# Shaping an Antibody to a Lactobacillales Domain Protein

A tryptophan set in a helix is the most distinctive residue of the site considered here, a largely helical surface that also carries an asparagine, a lysine and several acidic side chains. The target is a domain protein from Lactobacillales, and the binder is an antibody Fv.

Target sequence: MTTDVEKQDVTTVFWTNVEWHLENKGWTWRNAFGYQGSIYKQKQSNISLAKVQEVATKLGIDDYAILFEEIPEIREVSK

Starting antibody: VH: EVQLVQSGAEVKKPGESLKISCKGSGYRFAIYNLGWVRQMPGKGLEWMGIIHLGDLETRYSPSFQGQVTISADKSITTAYLQWSSLKASDTAMYYCARAFGKRALDYWGQGTLVTVSS VL: DIVMTQTPLSSPVTLGQPASISCRSSQSLDHDDDETYLSWLQQRPGQPPRLLIYDISKRASGVPDRFSGSGAGTDFTLKISRVEAEDVGVYYCMQFQRLTATFGGGTKVEIK

Co-folded model of the target and the binder:
Amino acid sequence: MTTDVEKQDVTTVFWTNVEWHLENKGWTWRNAFGYQGSIYKQKQSNISLAKVQEVATKLGIDDYAILFEEIPEIREVSK
Amino acid sequence: EVQLVQSGAEVKKPGESLKISCKGSGYRFAIYNLGWVRQMPGKGLEWMGIIHLGDLETRYSPSFQGQVTISADKSITTAYLQWSSLKASDTAMYYCARAFGKRALDYWGQGTLVTVSS
Amino acid sequence: DIVMTQTPLSSPVTLGQPASISCRSSQSLDHDDDETYLSWLQQRPGQPPRLLIYDISKRASGVPDRFSGSGAGTDFTLKISRVEAEDVGVYYCMQFQRLTATFGGGTKVEIK
Repeated sequence: MTTDVEKQDVTTVFWTNVEWHLENKGWTWRNAFGYQGSIYKQKQSNISLAKVQEVATKLGIDDYAILFEEIPEIREVSK
Repeated sequence: EVQLVQSGAEVKKPGESLKISCKGSGYRFAIYNLGWVRQMPGKGLEWMGIIHLGDLETRYSPSFQGQVTISADKSITTAYLQWSSLKASDTAMYYCARAFGKRALDYWGQGTLVTVSS
Repeated sequence: DIVMTQTPLSSPVTLGQPASISCRSSQSLDHDDDETYLSWLQQRPGQPPRLLIYDISKRASGVPDRFSGSGAGTDFTLKISRVEAEDVGVYYCMQFQRLTATFGGGTKVEIK
């Protein structure tokens, strides 16, 4: 069982932001990344600079910094 | 505080062009989608289309494809809805709304009333 | 292509009593890989629409807990447990599949 204590680390922020951008484009994890998509969706996969470049290119992102900034709306919880 | 502020009401004649605006503030404009919704007098809501503010790609409802142009200028955090030649049937209230992904339209502009009459 | 049908068209309700609004889609909104993007909007007289519920049952910020959403497949419901005077207006369901929205025709809630 994993806790939410580390949900703000850089790896989690990166993959969470990737999910945000996939949703904005109407893409699924599978159609963006194939079978690896189910693994990346867990938001714990290691990231190399090459992976960041590959993902940013796929998403059409030229300002890589946005993939590392927390997005407040993602953490918003409605009761 | 997230706000979407639309340009003021317009009174136009058929055949005239028009461009109305929606300025976003209080959030990072380029990482959201923005949609346009028409409401004809006394009627319900109609989807017009959406723009992805990060890459400026647009997607139109089939009913509005070729009828309007959706665009944006990221440098002034403003989206636009544009007609090259208005018709009387374009008389309506037009809303912009922020989309967060494909989930919902969470913030709405105040509306721009467009009246097209001879 | 997805048609959203709301019933009733008008719902006069005694103050303090519950109201229930139904929305039916022309095809299932269930999806193996995604959430079901079904939301509810409120439009008070003379005002722009306001988000009430998203993802079927999640209340938007500032929405009172007397509003609740439920459903699956093709059938969805918005309930107001105790209608207040400020709840007067038109309610719309909305689906947002493939970044193309369609709205229900609206349900007018009014105090009788």

Every structure, and every gain, loss or absence of change, is estimated by computation rather than measured. Antibody residues are labelled heavy or light and numbered sequentially along each chain. Each candidate makes one swap in the parent sequence, the best design up to that point.

## Heavy CDR1 and light CDR3

The first candidate changes heavy Ile31 to Leu, with no predicted effect on affinity. Both residues hydrogen-bond through their backbone to target Trp20 and Asn24 and rest against target Ile71. Leucine trades contact with target His21 for Ile66, apparently an even exchange, and the parent sequence stands.

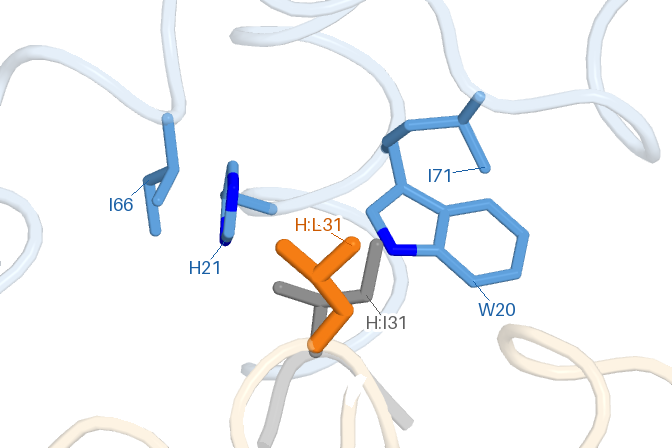
Heavy Ile31 to Leu, with the old side chain gray, the new one orange, and target Trp20, His21, Ile66 and Ile71 blue. These views use one predicted model apiece and draw its polar contacts as dashes; the text counts only contacts that most of the models share.

Swapping heavy Tyr32 to Val is expected to reduce affinity. Tyrosine lies against target Trp20 and Glu73 and hydrogen-bonds to the glutamate. Valine reaches only the tryptophan, and the antibody shifts, costing heavy Ile31 its hydrogen bond to that residue. A short side chain seems unable to span this surface, so tyrosine stays.

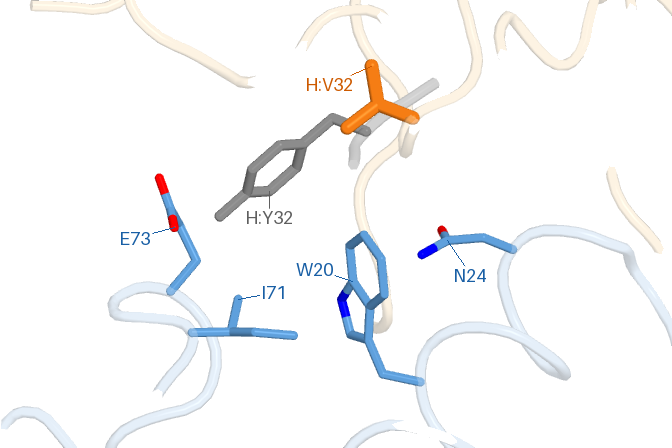
Heavy Tyr32 to Val, beside target Trp20, Asn24, Ile71 and Glu73.

Light Leu99 to Asp leaves predicted binding about level and is not kept. Leucine touches target Lys25 and Gly26, whereas aspartate finds no stable partner. The antibody repositions, gaining a salt bridge from heavy Glu57 to target Lys25 while heavy Tyr32 and Arg98 release target Glu73. Gains and losses may cancel.

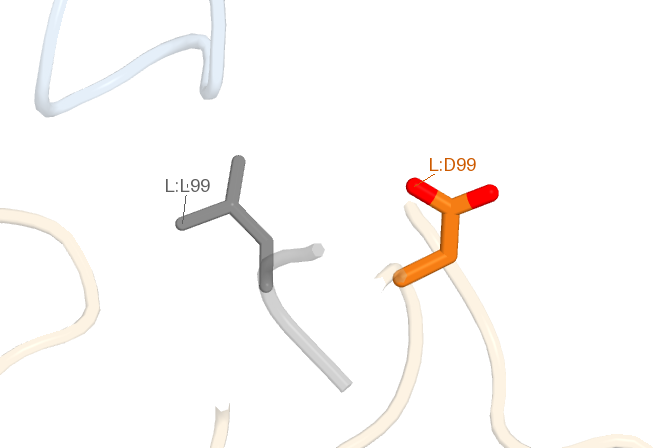
Light Leu99 to Asp, with the old antibody overlaid on the new pose and no target residue near enough to draw.

Changing heavy Tyr32 to Gln is predicted to impair binding, and tyrosine again stays. Glutamine can form hydrogen bonds but lacks the flat ring that meets target Trp20 and Glu73. That loss is only a possible explanation, because this candidate cannot be placed reliably on the target.

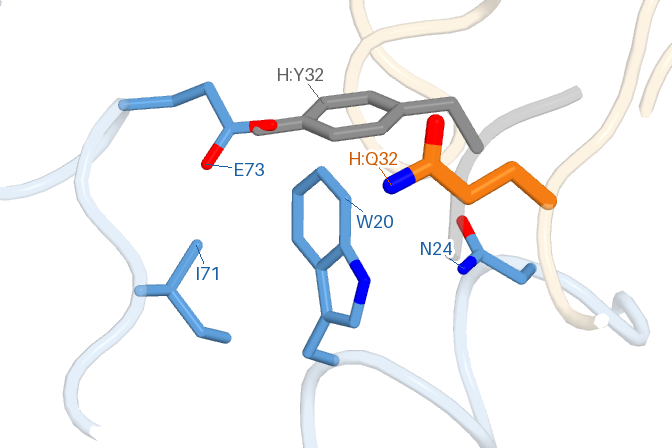
Heavy Tyr32 to Gln, with target Trp20, Asn24, Ile71 and Glu73.

The swap of heavy Ile31 to Asn is expected to enhance affinity. The backbone hydrogen bonds persist, and the amide now hydrogen-bonds to target His21, which isoleucine merely touches. The antibody shifts, bringing heavy Asp55 against target Gly60 and forming salt bridges from heavy Glu57 to target Lys25 and from heavy Lys74, in the framework, to target Asp62. These gains appear to outweigh a lost backbone bond from heavy Gly101 to target Asn24. This candidate becomes the parent sequence.

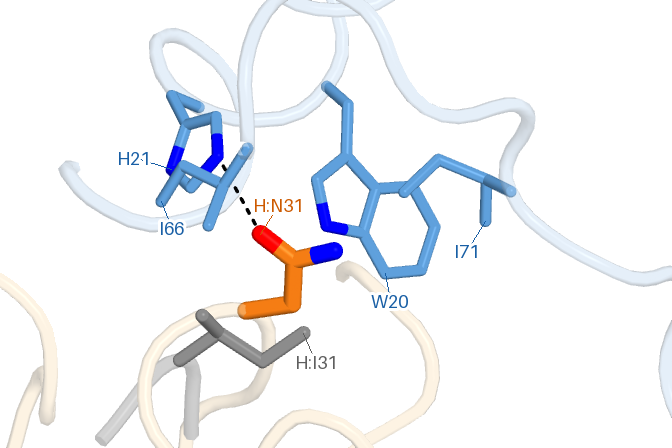
Heavy Ile31 to Asn, among target Trp20, His21, Ile66 and Ile71.

## The CDR3 loops and heavy CDR2

Heavy Phe100 to Thr is predicted to improve binding and is carried forward. Phenylalanine spreads over target Trp20, Pro72, Glu73 and Ile74, while threonine touches only Trp20. As the antibody resettles, heavy Gly101 regains its bond to target Asn24, and heavy Arg103 engages both the backbone and the carboxylate of target Glu23. The smaller residue may give the loop room to make these polar contacts.

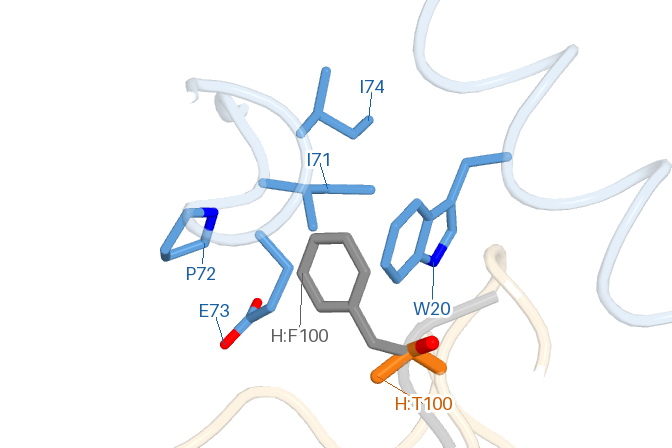
Heavy Phe100 to Thr, near target Trp20, Pro72, Glu73 and Ile74.

With heavy Arg103 to Leu, expected affinity hardly moves, so arginine remains. Leucine gives up the bonds to target Glu23 and leans on target Glu73 and Val77 instead. Neighbouring heavy Lys102 takes over the salt bridge, which probably cushions the loss.

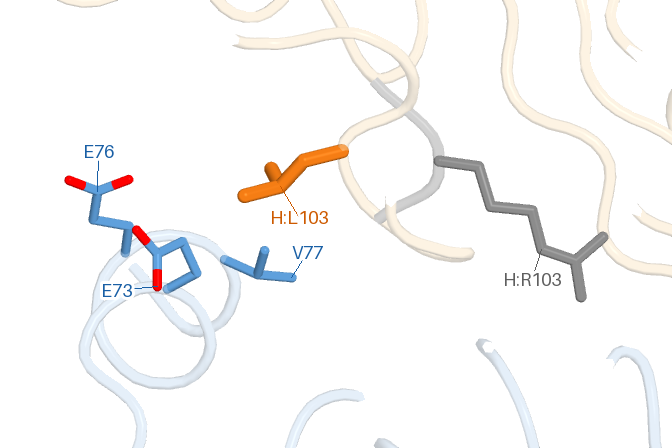
Heavy Arg103 to Leu, with the old antibody overlaid on the new pose beside target Glu73, Glu76 and Val77.

The next candidate, light Leu99 to Val, is expected to reduce affinity and is set aside. Leucine now covers target Asn24, Lys25 and Gly26, and the shorter valine holds none of them. Heavy His52 also loses target Asn24, while target Glu23 loses its salt bridge to heavy Arg103 and its hydrogen bond to light Tyr37. Unlike the earlier aspartate, valine brings no compensating contacts, which may explain the difference.

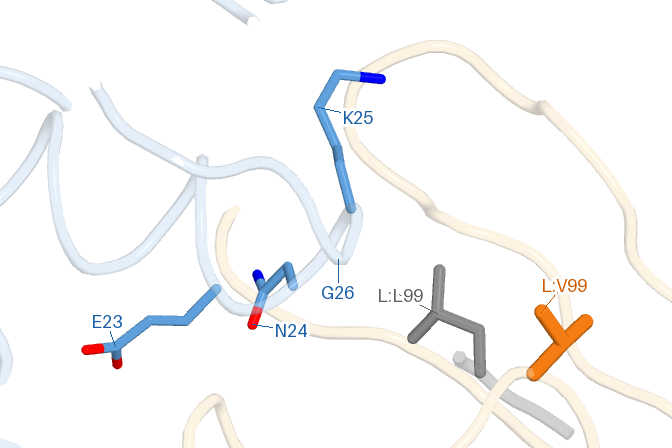
Light Leu99 to Val, facing target Glu23, Asn24, Lys25 and Gly26.

Swapping heavy His52 to Asn is predicted to improve binding, giving a new parent sequence. Histidine rests on target Asn24, whereas asparagine only grazes Asn24 and Lys25, and the salt bridge from heavy Glu57 to target Lys25 disappears. The contacts do not explain this gain.

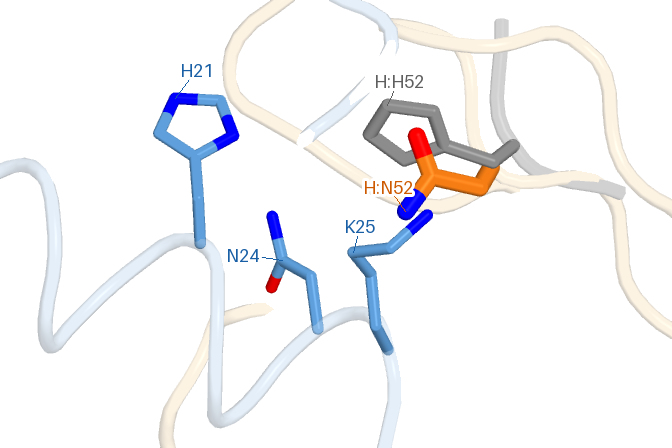
Heavy His52 to Asn, near target His21, Asn24 and Lys25.

## Around target Trp20

Heavy Tyr32 to Phe makes little difference to predicted affinity, and tyrosine is retained. The ring still meets target Trp20 and Glu73, although the hydrogen bond to the glutamate goes with the hydroxyl. Taken with the valine and glutamine candidates, this suggests that the aromatic ring is the important part.

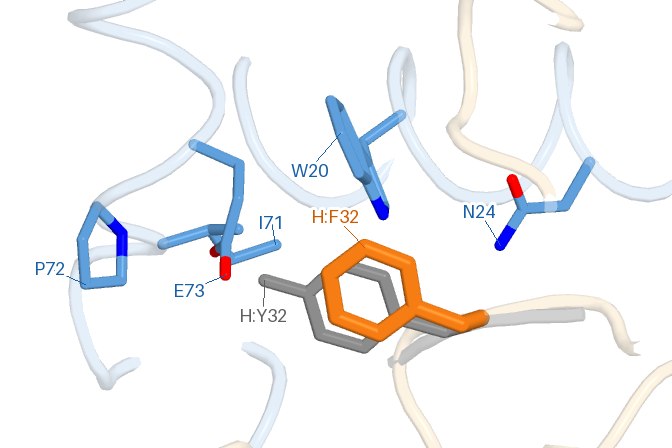
Heavy Tyr32 to Phe, with target Trp20, Asn24, Ile71, Pro72 and Glu73.

Reverting heavy Asn31 to Ile is expected to reduce affinity, so asparagine stays. Both residues touch target Ile66 and Ile71, but isoleucine cannot hydrogen-bond to target His21. Two contacts that arrive with asparagine also vanish: heavy Asp55 with target Gly60, and heavy Lys74 with target Asp62.

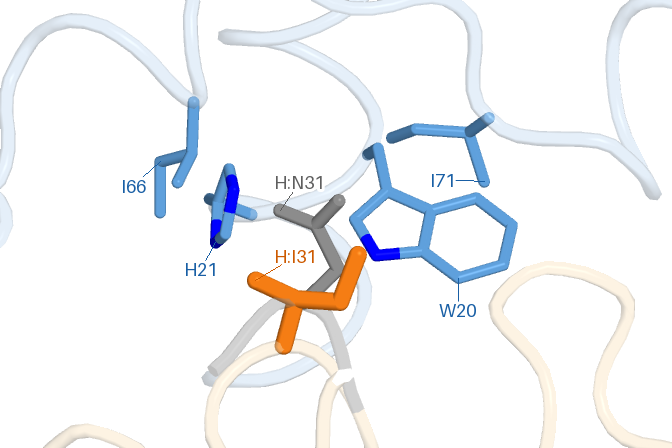
Heavy Asn31 to Ile, among target Trp20, His21, Ile66 and Ile71.

For heavy Asn31 to Val, the prediction is essentially unchanged binding, and the parent sequence stands. Valine keeps the backbone bonds and nestles against target Trp20, Ile66 and Ile71. It too lacks the bond to target His21, so that bond alone cannot explain asparagine's advantage over isoleucine. Valine does preserve the distant contacts with target Gly60 and Asp62, suggesting that a compact residue seats the antibody better than isoleucine or leucine.

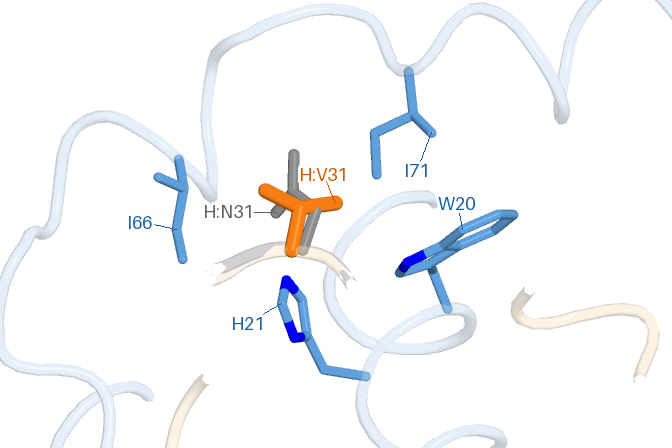
Heavy Asn31 to Val, beside target Trp20, His21, Ile66 and Ile71.

Changing heavy Gly101 to Phe is predicted to be neutral for binding and is not adopted. Glycine's backbone bond to target Asn24 gives way to packing against target Trp20 and Val77, while heavy Thr100 loses the tryptophan. The added ring seems to replace contacts without a net benefit.

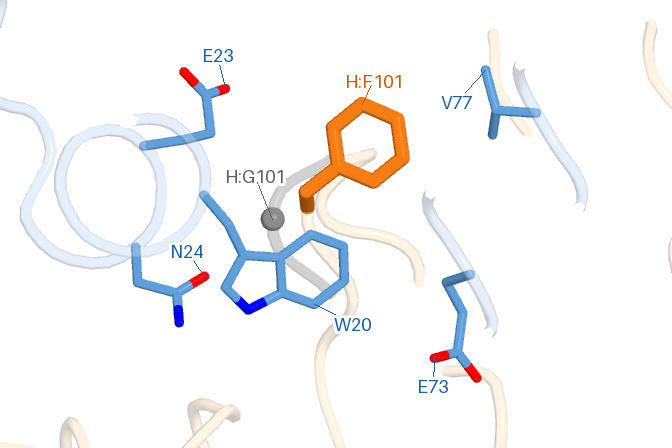
Heavy Gly101 to Phe, with target Trp20, Glu23, Asn24, Glu73 and Val77.

## Heavy CDR2 and CDR1 along the target helix

Heavy Arg59 to Leu leaves expected affinity much as it is, and arginine is kept. Arginine hydrogen-bonds to the backbone of target Lys25, while leucine makes no lasting contact. That bond therefore appears dispensable.

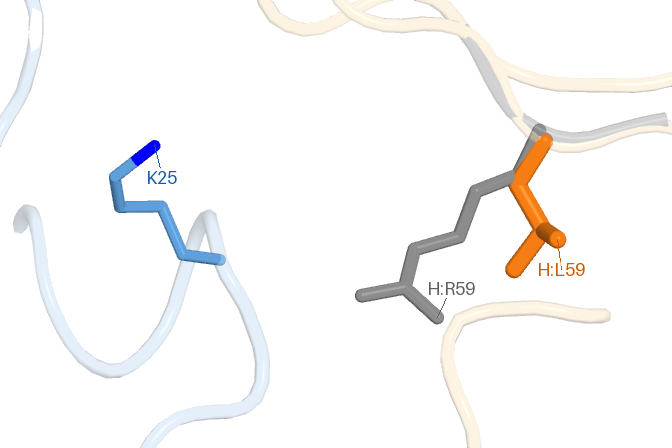
Heavy Arg59 to Leu, beside target Lys25.

The swap of heavy Ala30 to Phe is predicted to impair binding and is dropped. Either residue only brushes target His21 and Ile66, so the ring adds bulk without new packing. Heavy Gly101 loses its bond to target Asn24, but that also happens in the neutral swap of heavy Tyr32 to Phe, leaving the cause uncertain.

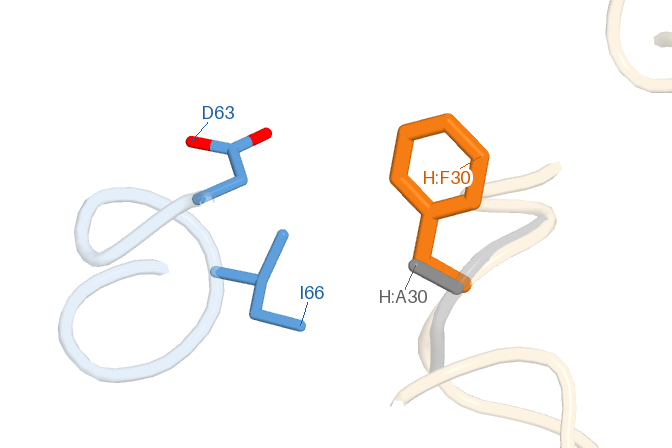
Heavy Ala30 to Phe, near target Asp63 and Ile66.

Changing heavy Asn33 to His is expected to reduce affinity sharply, so asparagine remains. It fits against target Asn24 and hydrogen-bonds to that residue's backbone. The larger imidazole may not suit such close geometry, although no dependable model of this complex emerges to show it.

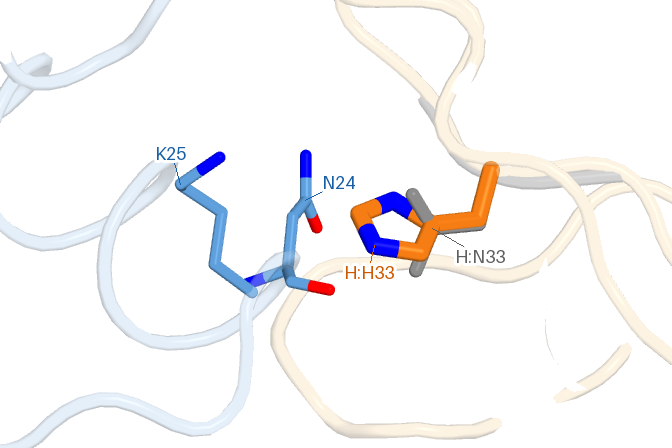
Heavy Asn33 to His, with the candidate overlaid on the earlier pose beside target Asn24 and Lys25.

## The whole interface

The best design combines three heavy-chain swaps: Ile31 to Asn, His52 to Asn and Phe100 to Thr. Together they are predicted to improve binding greatly over the starting antibody, and the interface is modelled with confidence.

Final antibody: VH: EVQLVQSGAEVKKPGESLKISCKGSGYRFANYNLGWVRQMPGKGLEWMGIINLGDLETRYSPSFQGQVTISADKSITTAYLQWSSLKASDTAMYYCARATGKRALDYWGQGTLVTVSS VL: DIVMTQTPLSSPVTLGQPASISCRSSQSLDHDDDETYLSWLQQRPGQPPRLLIYDISKRASGVPDRFSGSGAGTDFTLKISRVEAEDVGVYYCMQFQRLTATFGGGTKVEIK

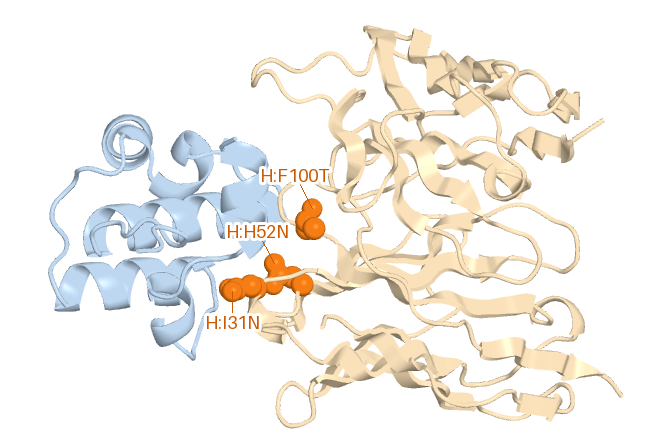
The final complex, with the target pale blue, the antibody pale orange and the side chains that differ from the start as orange spheres.

The predictions favor an interface built on heavy CDR1 around target Trp20 and Asn24: a compact asparagine or valine at heavy 31, an aromatic ring at heavy 32 and asparagine at heavy 33. They also prefer threonine to phenylalanine at heavy 100 and asparagine to histidine at heavy 52, with light Leu99 covering target Lys25 and Gly26. Modelled salt bridges surround this core, joining heavy Arg28 to target Asp63 and Glu69, heavy Asp55 to target Lys25, heavy Lys74 to target Asp62 and heavy Arg98 to target Glu73, though no swap tests these four residues directly.

Heavy 59, 101 and 103 each tolerate the one replacement tried. The changes to avoid, by these predictions, are removing the ring at heavy 32, placing isoleucine or leucine at heavy 31, adding a bulky ring at heavy 30, shortening light Leu99 to Val and, above all, changing heavy Asn33 to His.